# Reshaping a minibinder for a Marinilactibacillus HEAT repeat protein

The target was a HEAT repeat domain-containing protein from Marinilactibacillus, or possibly one domain of it.

Target sequence: MDAETKMLFQLAKVNDWETQNKAFLLLIETVSNKADWVYEVWDKLVEDLSSSNIELRLRAGQLLSYLATSDTEKRILKVFPEIWNITYDLNHEFSVDLFQATWKIGLAGTEQRSMLFQAYEERFKETFIDLESNDEIVRFYILKNLIRLYEQLQDERTADLIQKLLYLESESRYKVNYQL

Starting binder: MRSLGMIQKLERVIVNGTLEQLDEFFKKVKEVDYPVDLESVLEVYRAFAPLGASFSEEQVREIVEYYLGN

A model of the two together, with the target as the first chain:
């Protein structure tokens, strides 16, 4: 990768918040395009997924999600469970940004899309099982992510999943309203 | 049961919940057709029950078999 991109990866890890955040935002713009250097940074980003620093975990997850379309070896298939587990730590303001980045993995290929669909459907269903809450916000972001994916792919499988999840939403509201 | 979120939800019911709440948990699992198997549930029970479960493994098995047909 070129010297400017190497500098951005270095600046994203300095102690100054403003500097690191600016560098990260420029990196997100950079990895939104094809990155033929993806494997120069892949292993370090995967290591960062287990950092004690929540911000490093969230940023690494976002960068890896964007880099999935450049990941010709499909390494994302082994890493995705770790990325997905970070999305359960929703107490940080950037957790929504990671959640919303994951739809990009669905652009990488059929296997990656099938994995993502299973995760989205299971997560959607989990929100109805929680005895303490009915997390409508998580369901909203899953549907929004699938609509973004559908706008790009126009494929039947993405449309079918959207319809299935909308049906689950409507059926849940019926049961609450009519106490069966 | 491989989802971190589902493991955490089940753990809360096992450690802090009642048998009635466990019943409601699996009623909801059935209602949304969430994929779960008996043995994975029992593994979670065995891992967390020492922390304070108020119901037995046999009661868990009965509830799971009632709702999920295992």
């Amino acid at each position: 990768m070129d010297a400017e991109t190497k500098m951005l990866f270095q600046l994203a890890k300095v102690n100054d918040w403003e500097t690191q955040n600016k560098a990260f935002l420029l990196l997100i713009e950079t990895v939104s395009n094809k990155a033929d250097w993806v494997y120069e940074v892949w292993d370090k980003l995967v290591e960062d997924l287990s950092s004690s620093n929540i911000e490093l975990r969230l940023r690494a997850g976002q960068l890896l999600s964007y880099l999935a379309t450049s990941d010709t070896e499909k390494r994302i298939l082994k890493v995705f469970p770790e990325i997905w587990n970070i999305t359960y730590d929703l107490n940080h303001e950037f957790s929504v940004d990671l959640f919303q980045a994951t739809w990009k993995i669905g652009l990488a290929g059929t296997e990656q899309r099938s994995m993502l669909f299973q995760a989205y459907e299971e997560r959607f269903k989990e929100t109805f099982i929680d005895l303490e809450s009915n997390d409508e916000i998580v369901r909203f972001y899953i549907l929004k992510n699938l609509i973004r994916l559908y706008e790009q792919l126009q494929d039947e499988r993405t449309a079918d999943l959207i319809q299935k999840l909308l049906y689950l939403e409507s059926e849940s509201r019926y049961k609450v309203n009519y106490q069966l | 049961m491989r989802s971190l979120g589902m493991i955490q939800k089940l753990e809360r019911v096992i450690v802090n919940g009642t048998l009635e709440q466990l019943d409601e948990f699996f009623k909801k699992v059935k209602e949304v057709d969430y994929p779960v198997d008996l043995e994975s549930v029992l593994e979670v029970y065995r891992a967390f029950a020492p922390l304070g479960a108020s119901f037995s493994e046999e009661q868990v098995r009965e509830i799971v078999e009632y709702y999920l047909g295992n």

Every structure and outcome here is a computational prediction, and none comes from an assay.

## Round 1: L to E at position 4, G to T at 5, M to P at 6

These swaps in the binder's first helix brought a large predicted loss. L4 had rested against target N85 and Y88, M6 against E126 and I129, and G5 had only grazed the surface. The variant could not be placed reliably on the target. Trading greasy side chains for a charge and a helix-breaking proline may explain why.

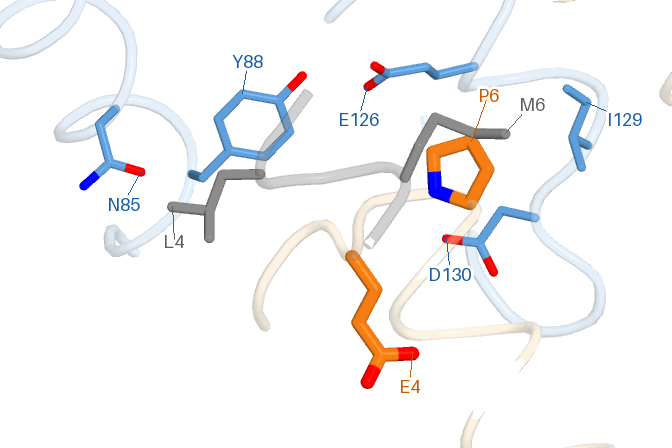
M to P at position 6 and L to E at 4 near target N85, Y88, E126 and I129, with old side chains gray, new ones orange and target residues blue. Here and below, any dashes link polar atoms that lie close in one sampled model; the discussion ignores those that don't recur across predictions.

## Round 2: E to Y at position 24, E to D at 31, V to I at 32, D to K at 33

The prediction came out about level, and the starting design remained the running best. In the binder's second helix, I32 covered target K125, F128 and I129 as valine had, though without its backbone hydrogen bond. K33 kept its own bond to K125, which fits a backbone contact being indifferent to side-chain charge. Neither Y24 nor D31 engaged the target steadily.

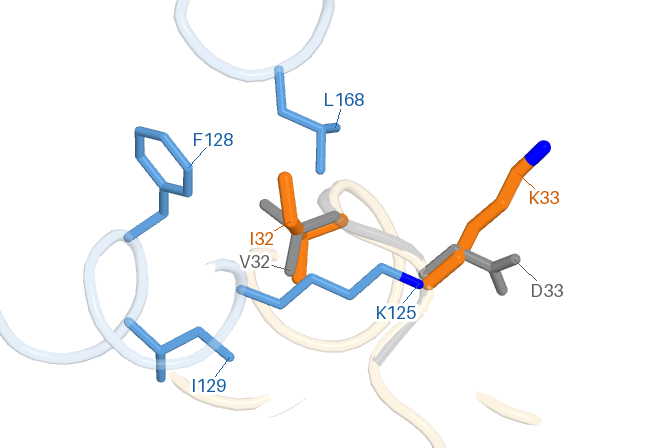
V to I at position 32 and D to K at 33 beside target K125, F128 and I129.

## Round 3: S to G at position 3, M to L at 6, Q to E at 21

This set made no real predicted difference and was not kept. Binder L6 took over methionine's packing on target E126 and I129, while G3 gave up serine's hydrogen bonds to Y88 and E126. Contact with target L131 faded, including from position 21. Binder K9 gained bonds to the target backbone, possibly offsetting those losses.

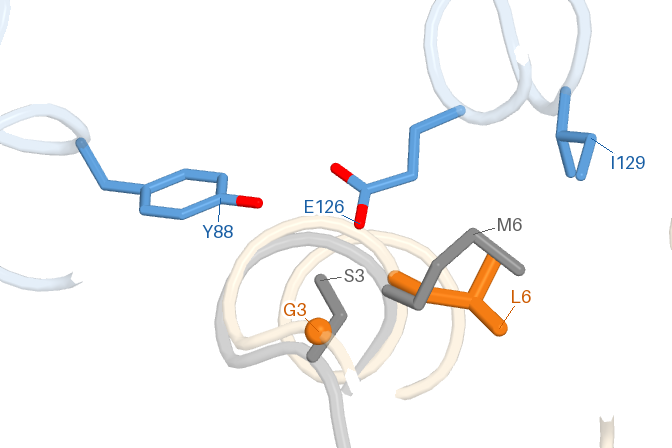
M to L at position 6 and S to G at 3 near target Y88, E126 and I129.

## Round 4: V to P at position 13, Q to N at 21, K to F at 28, V to Y at 29

The variant fell far behind in the prediction, with no dependable bound arrangement. Binder K28 and V29 had both pressed on target I129, so aromatic rings there may have crowded it. Proline could equally have disrupted the first helix.

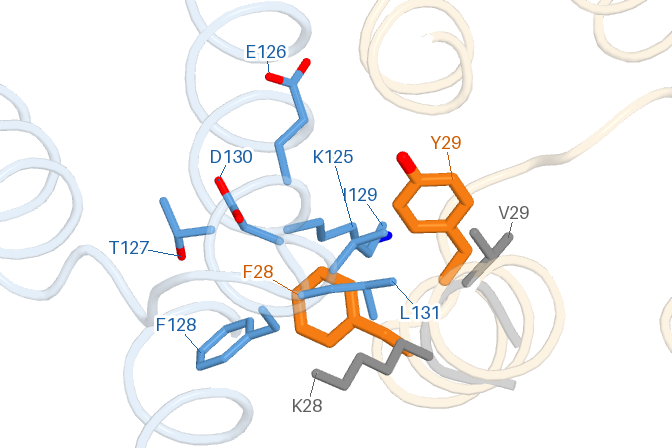
K to F at position 28 and V to Y at 29, laid onto the earlier design's pose near target F128, I129 and L131.

## Round 5: F to I at position 25, V to Y at 29, V to A at 32

A large predicted loss followed, and the binding position became uncertain. All three original side chains lay along the binder's second helix and touched target I129. Shrinking two while enlarging the other plausibly spoiled the hydrophobic fit, though no single swap could be blamed.

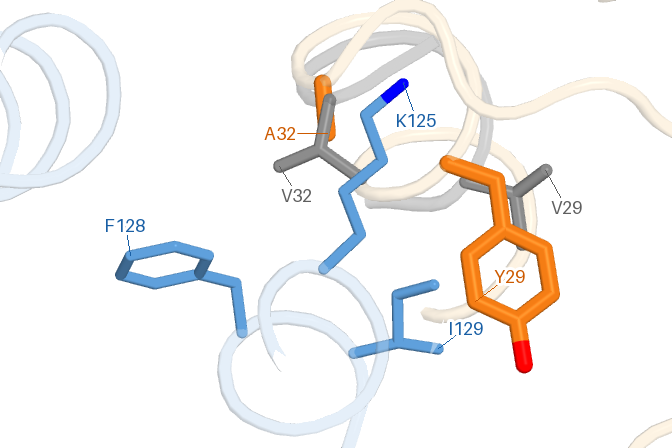
V to A at position 32 and V to Y at 29, overlaid on the earlier design's pose by target K125, F128 and I129.

## Round 6: S to K at position 3, E to M at 24, V to T at 32, D to E at 33

This combination came out well behind in the prediction and found no convincing placement. Threonine resembles valine in shape, but at binder position 32 it would bring a hydroxyl toward target F128 and I129. That could suit them less than round 2's isoleucine did, although lysine replacing the hydrogen-bonding S3 was another suspect.

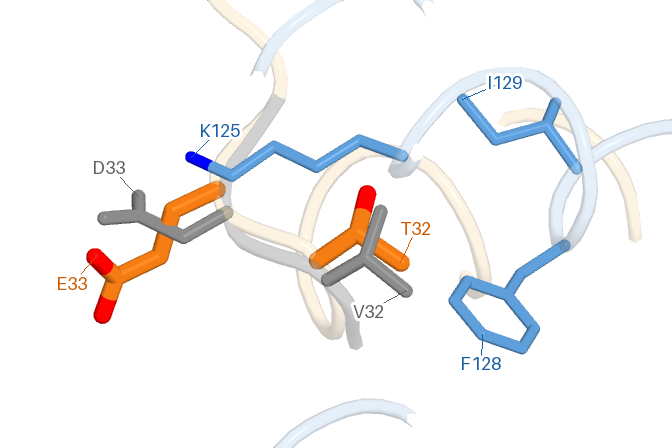
V to T at position 32 and D to E at 33 next to target K125, F128 and I129.

## Round 7: Q to N at position 59

The prediction hardly moved, and the swap was dropped. This position in the binder's fourth helix had no lasting contact with the target before or after.

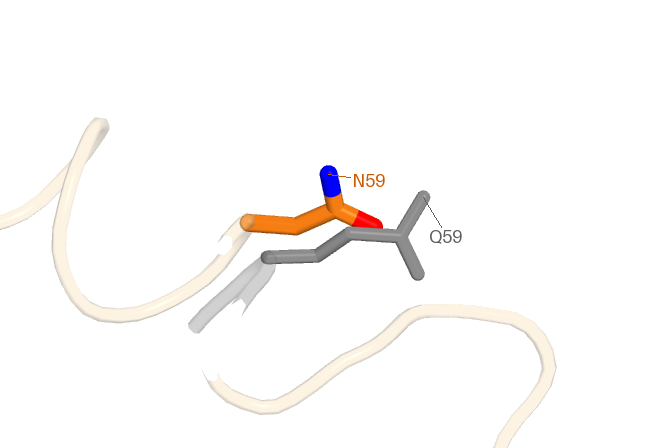
Q to N at position 59, with no target residue close enough to draw.

## Round 8: S to A at position 3, G to E at 5, K to Q at 28

The result was a steep predicted loss, with no trustworthy complex. Losing binder S3's hydroxyl had been tolerated in round 3, so suspicion fell more on the other swaps. E5 may have put a negative charge near target E126, while Q28 shortened a side chain that had leaned on I129 and L131.

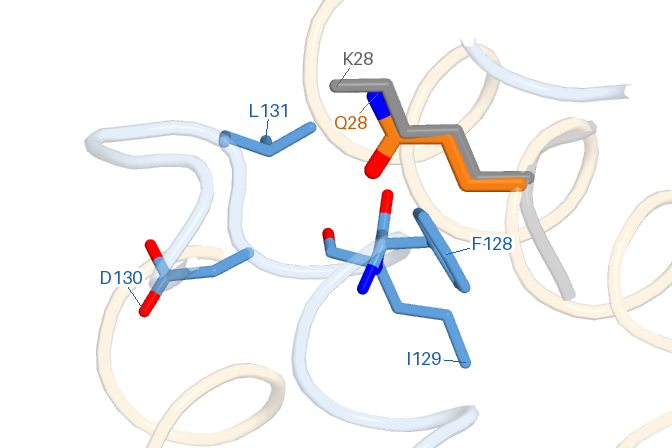
K to Q at position 28, laid onto the earlier design's pose near target I129 and L131.

## Round 9: G to V at position 5, K to H at 9, V to L at 29, P to K at 35

These swaps landed far behind in the prediction, leaving the binder's placement unresolved. Binder K9 had lain against target D130, and histidine offers less reach and usually no positive charge. Added bulk at position 5, near target Y88, or at 29, against I129, may also have hurt. P35's contact with target E122 was at stake too.

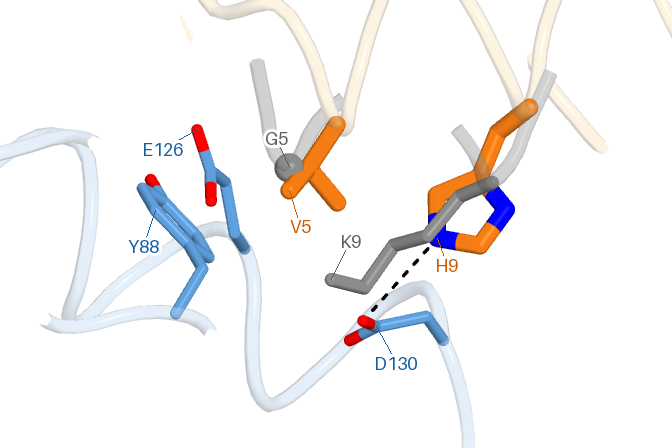
K to H at position 9 and G to V at 5 near target Y88, E126 and D130.

## Round 10: S to D at position 3, L to S at 4, Y to L at 34

The predicted loss was large, and no reliable pose emerged. Binder Y34, in the loop after the second helix, had spread across target E122, K125, E126 and I129, a surface leucine might cover poorly. Serine also offered little to pack on target Y88, and aspartate may have repelled E126.

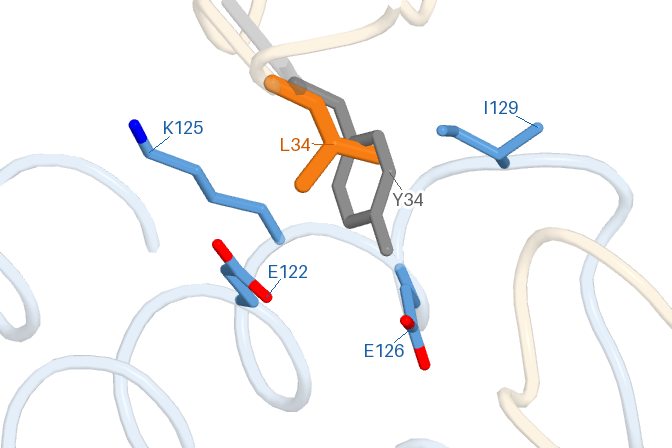
Y to L at position 34 beside target E122, K125, E126 and I129.

## Round 11: L to V at position 4, V to I at 13, E to K at 65

This variant came out ahead in the prediction and became the running best. Binder V4 still packed on target N85 and Y88, I13 only brushed D130, and K65 made no steady contact. Elsewhere, binder K9 gained a hydrogen bond to the backbone of target I129, while the second helix let go of L131. The contacts did not reveal which swap helped.

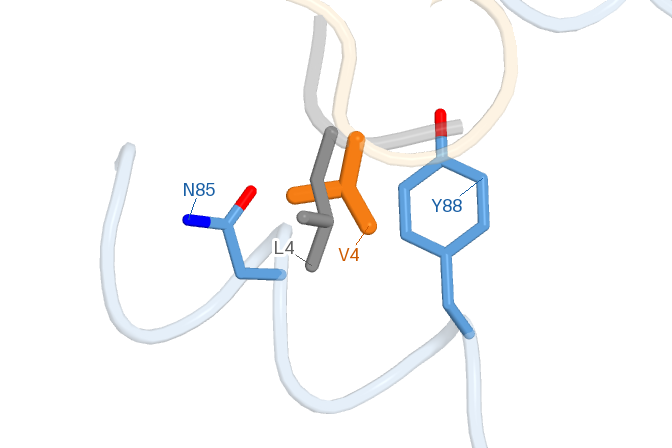
L to V at position 4 against target N85 and Y88.

## Round 12: K to Y at position 28

This lone swap produced a large predicted loss against the new running best. Binder K28 had packed on target I129, and with tyrosine the complex could no longer be modelled with confidence. Together with rounds 4 and 8, this suggested that lysine's long, flexible chain or its charge mattered here.

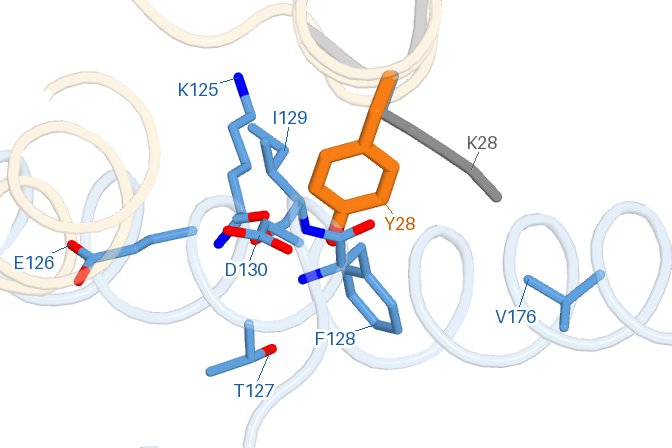
K to Y at position 28, overlaid on the earlier design's pose near target F128, I129 and D130.

## Round 13: Y to F at position 34

The prediction was essentially unchanged, so tyrosine stayed. Binder F34 kept the packing on target E122 and I129 and also touched E126. The ring, more than the hydroxyl, appeared to be the useful part.

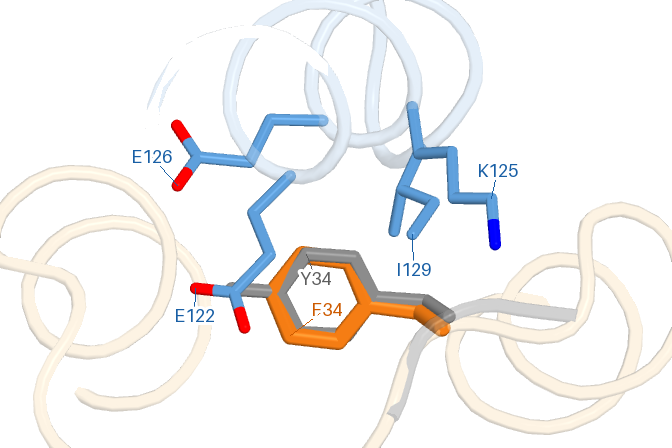
Y to F at position 34 near target E122, E126 and I129.

## Round 14: P to I at position 35

A predicted gain made this the running best. Proline had touched target E122, whereas isoleucine held no steady contact. Its binder neighbor Y34, however, now packed on target E126. Removing proline's rigidity may have let the loop seat that ring better.

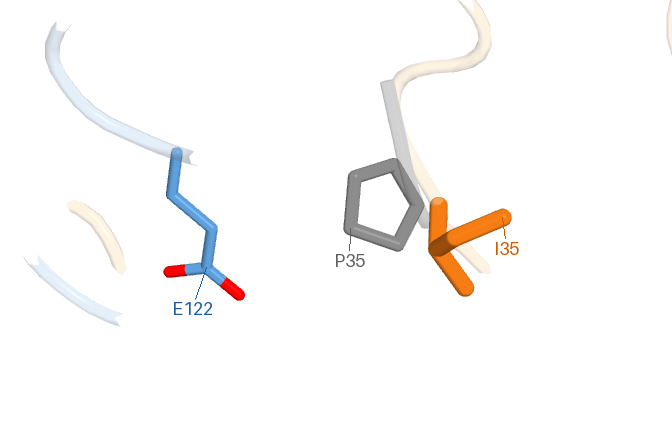
P to I at position 35 near target E122.

## Round 15: V to L at position 4, Q to R at 8, A to K at 47, L to Q at 51

The set came out ahead in the prediction and was kept. In the binder's first helix, R8 formed a salt bridge with target D89, where glutamine had made no steady contact. The restored L4 packed on target N85 and Y88 as valine had, while K47 and Q51, in the third helix, stayed off the interface. The salt bridge was a plausible contributor, but it was never tested alone.

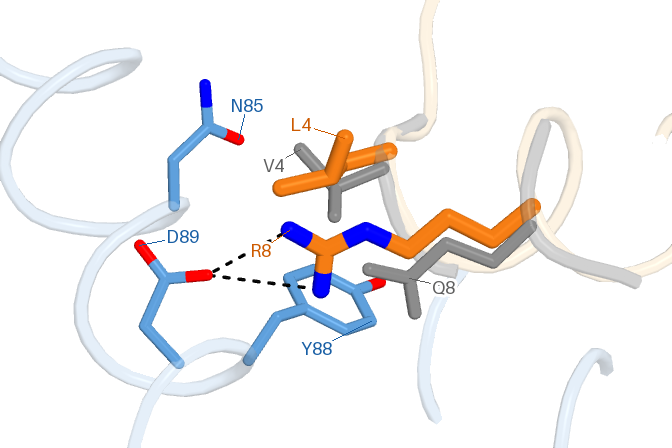
V to L at position 4 and Q to R at 8 facing target N85, Y88 and D89.

## The resulting design

The best design overall came from round 15: MRSLGMIRKLERIIVNGTLEQLDEFFKKVKEVDYIVDLESVLEVYRKFAPQGASFSEEQVREIVKYYLGN

It finished far ahead of the start in the prediction, with a confidently modelled interface. It carried R8, I13, I35, K47, Q51 and K65, with position 4 back at leucine. Binder R12, though never swapped, now formed salt bridges with target D130 and E132.

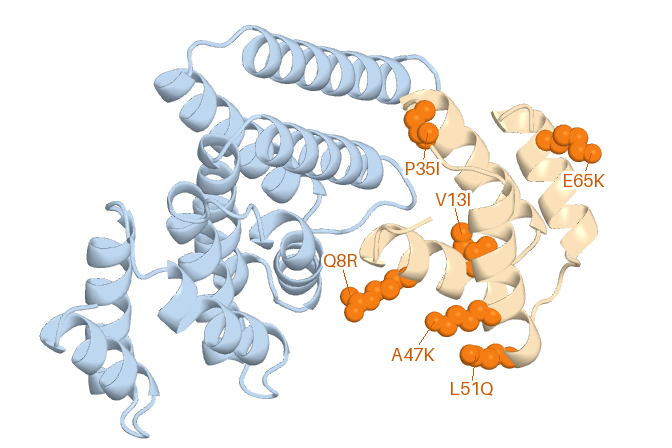
The whole final complex, with the target pale blue, the binder pale orange and side chains that differ from the start as orange spheres.

## What this target wants

The predictions favor a snug, largely hydrophobic surround for target I129, built from binder M6, F25, V29, V32, Y34 and the chain of K28. Leucine appears acceptable at position 6, isoleucine at 32 and phenylalanine at 34, while isoleucine is preferred to proline at 35. Against target N85 and Y88, leucine or valine suits position 4.

They also favor long, positive side chains along the binder's first helix: R8 for target D89, and K9 and R12 for the region around D130 and E132. Contact with target L131 looks dispensable.

The clearest thing to avoid is tyrosine at binder position 28. Other warnings rest on combined swaps: proline in the first helix, anything larger than glycine at 5, extra bulk at 29, polar residues at 4 or 32, and loss of the aromatic rings at 25 and 34.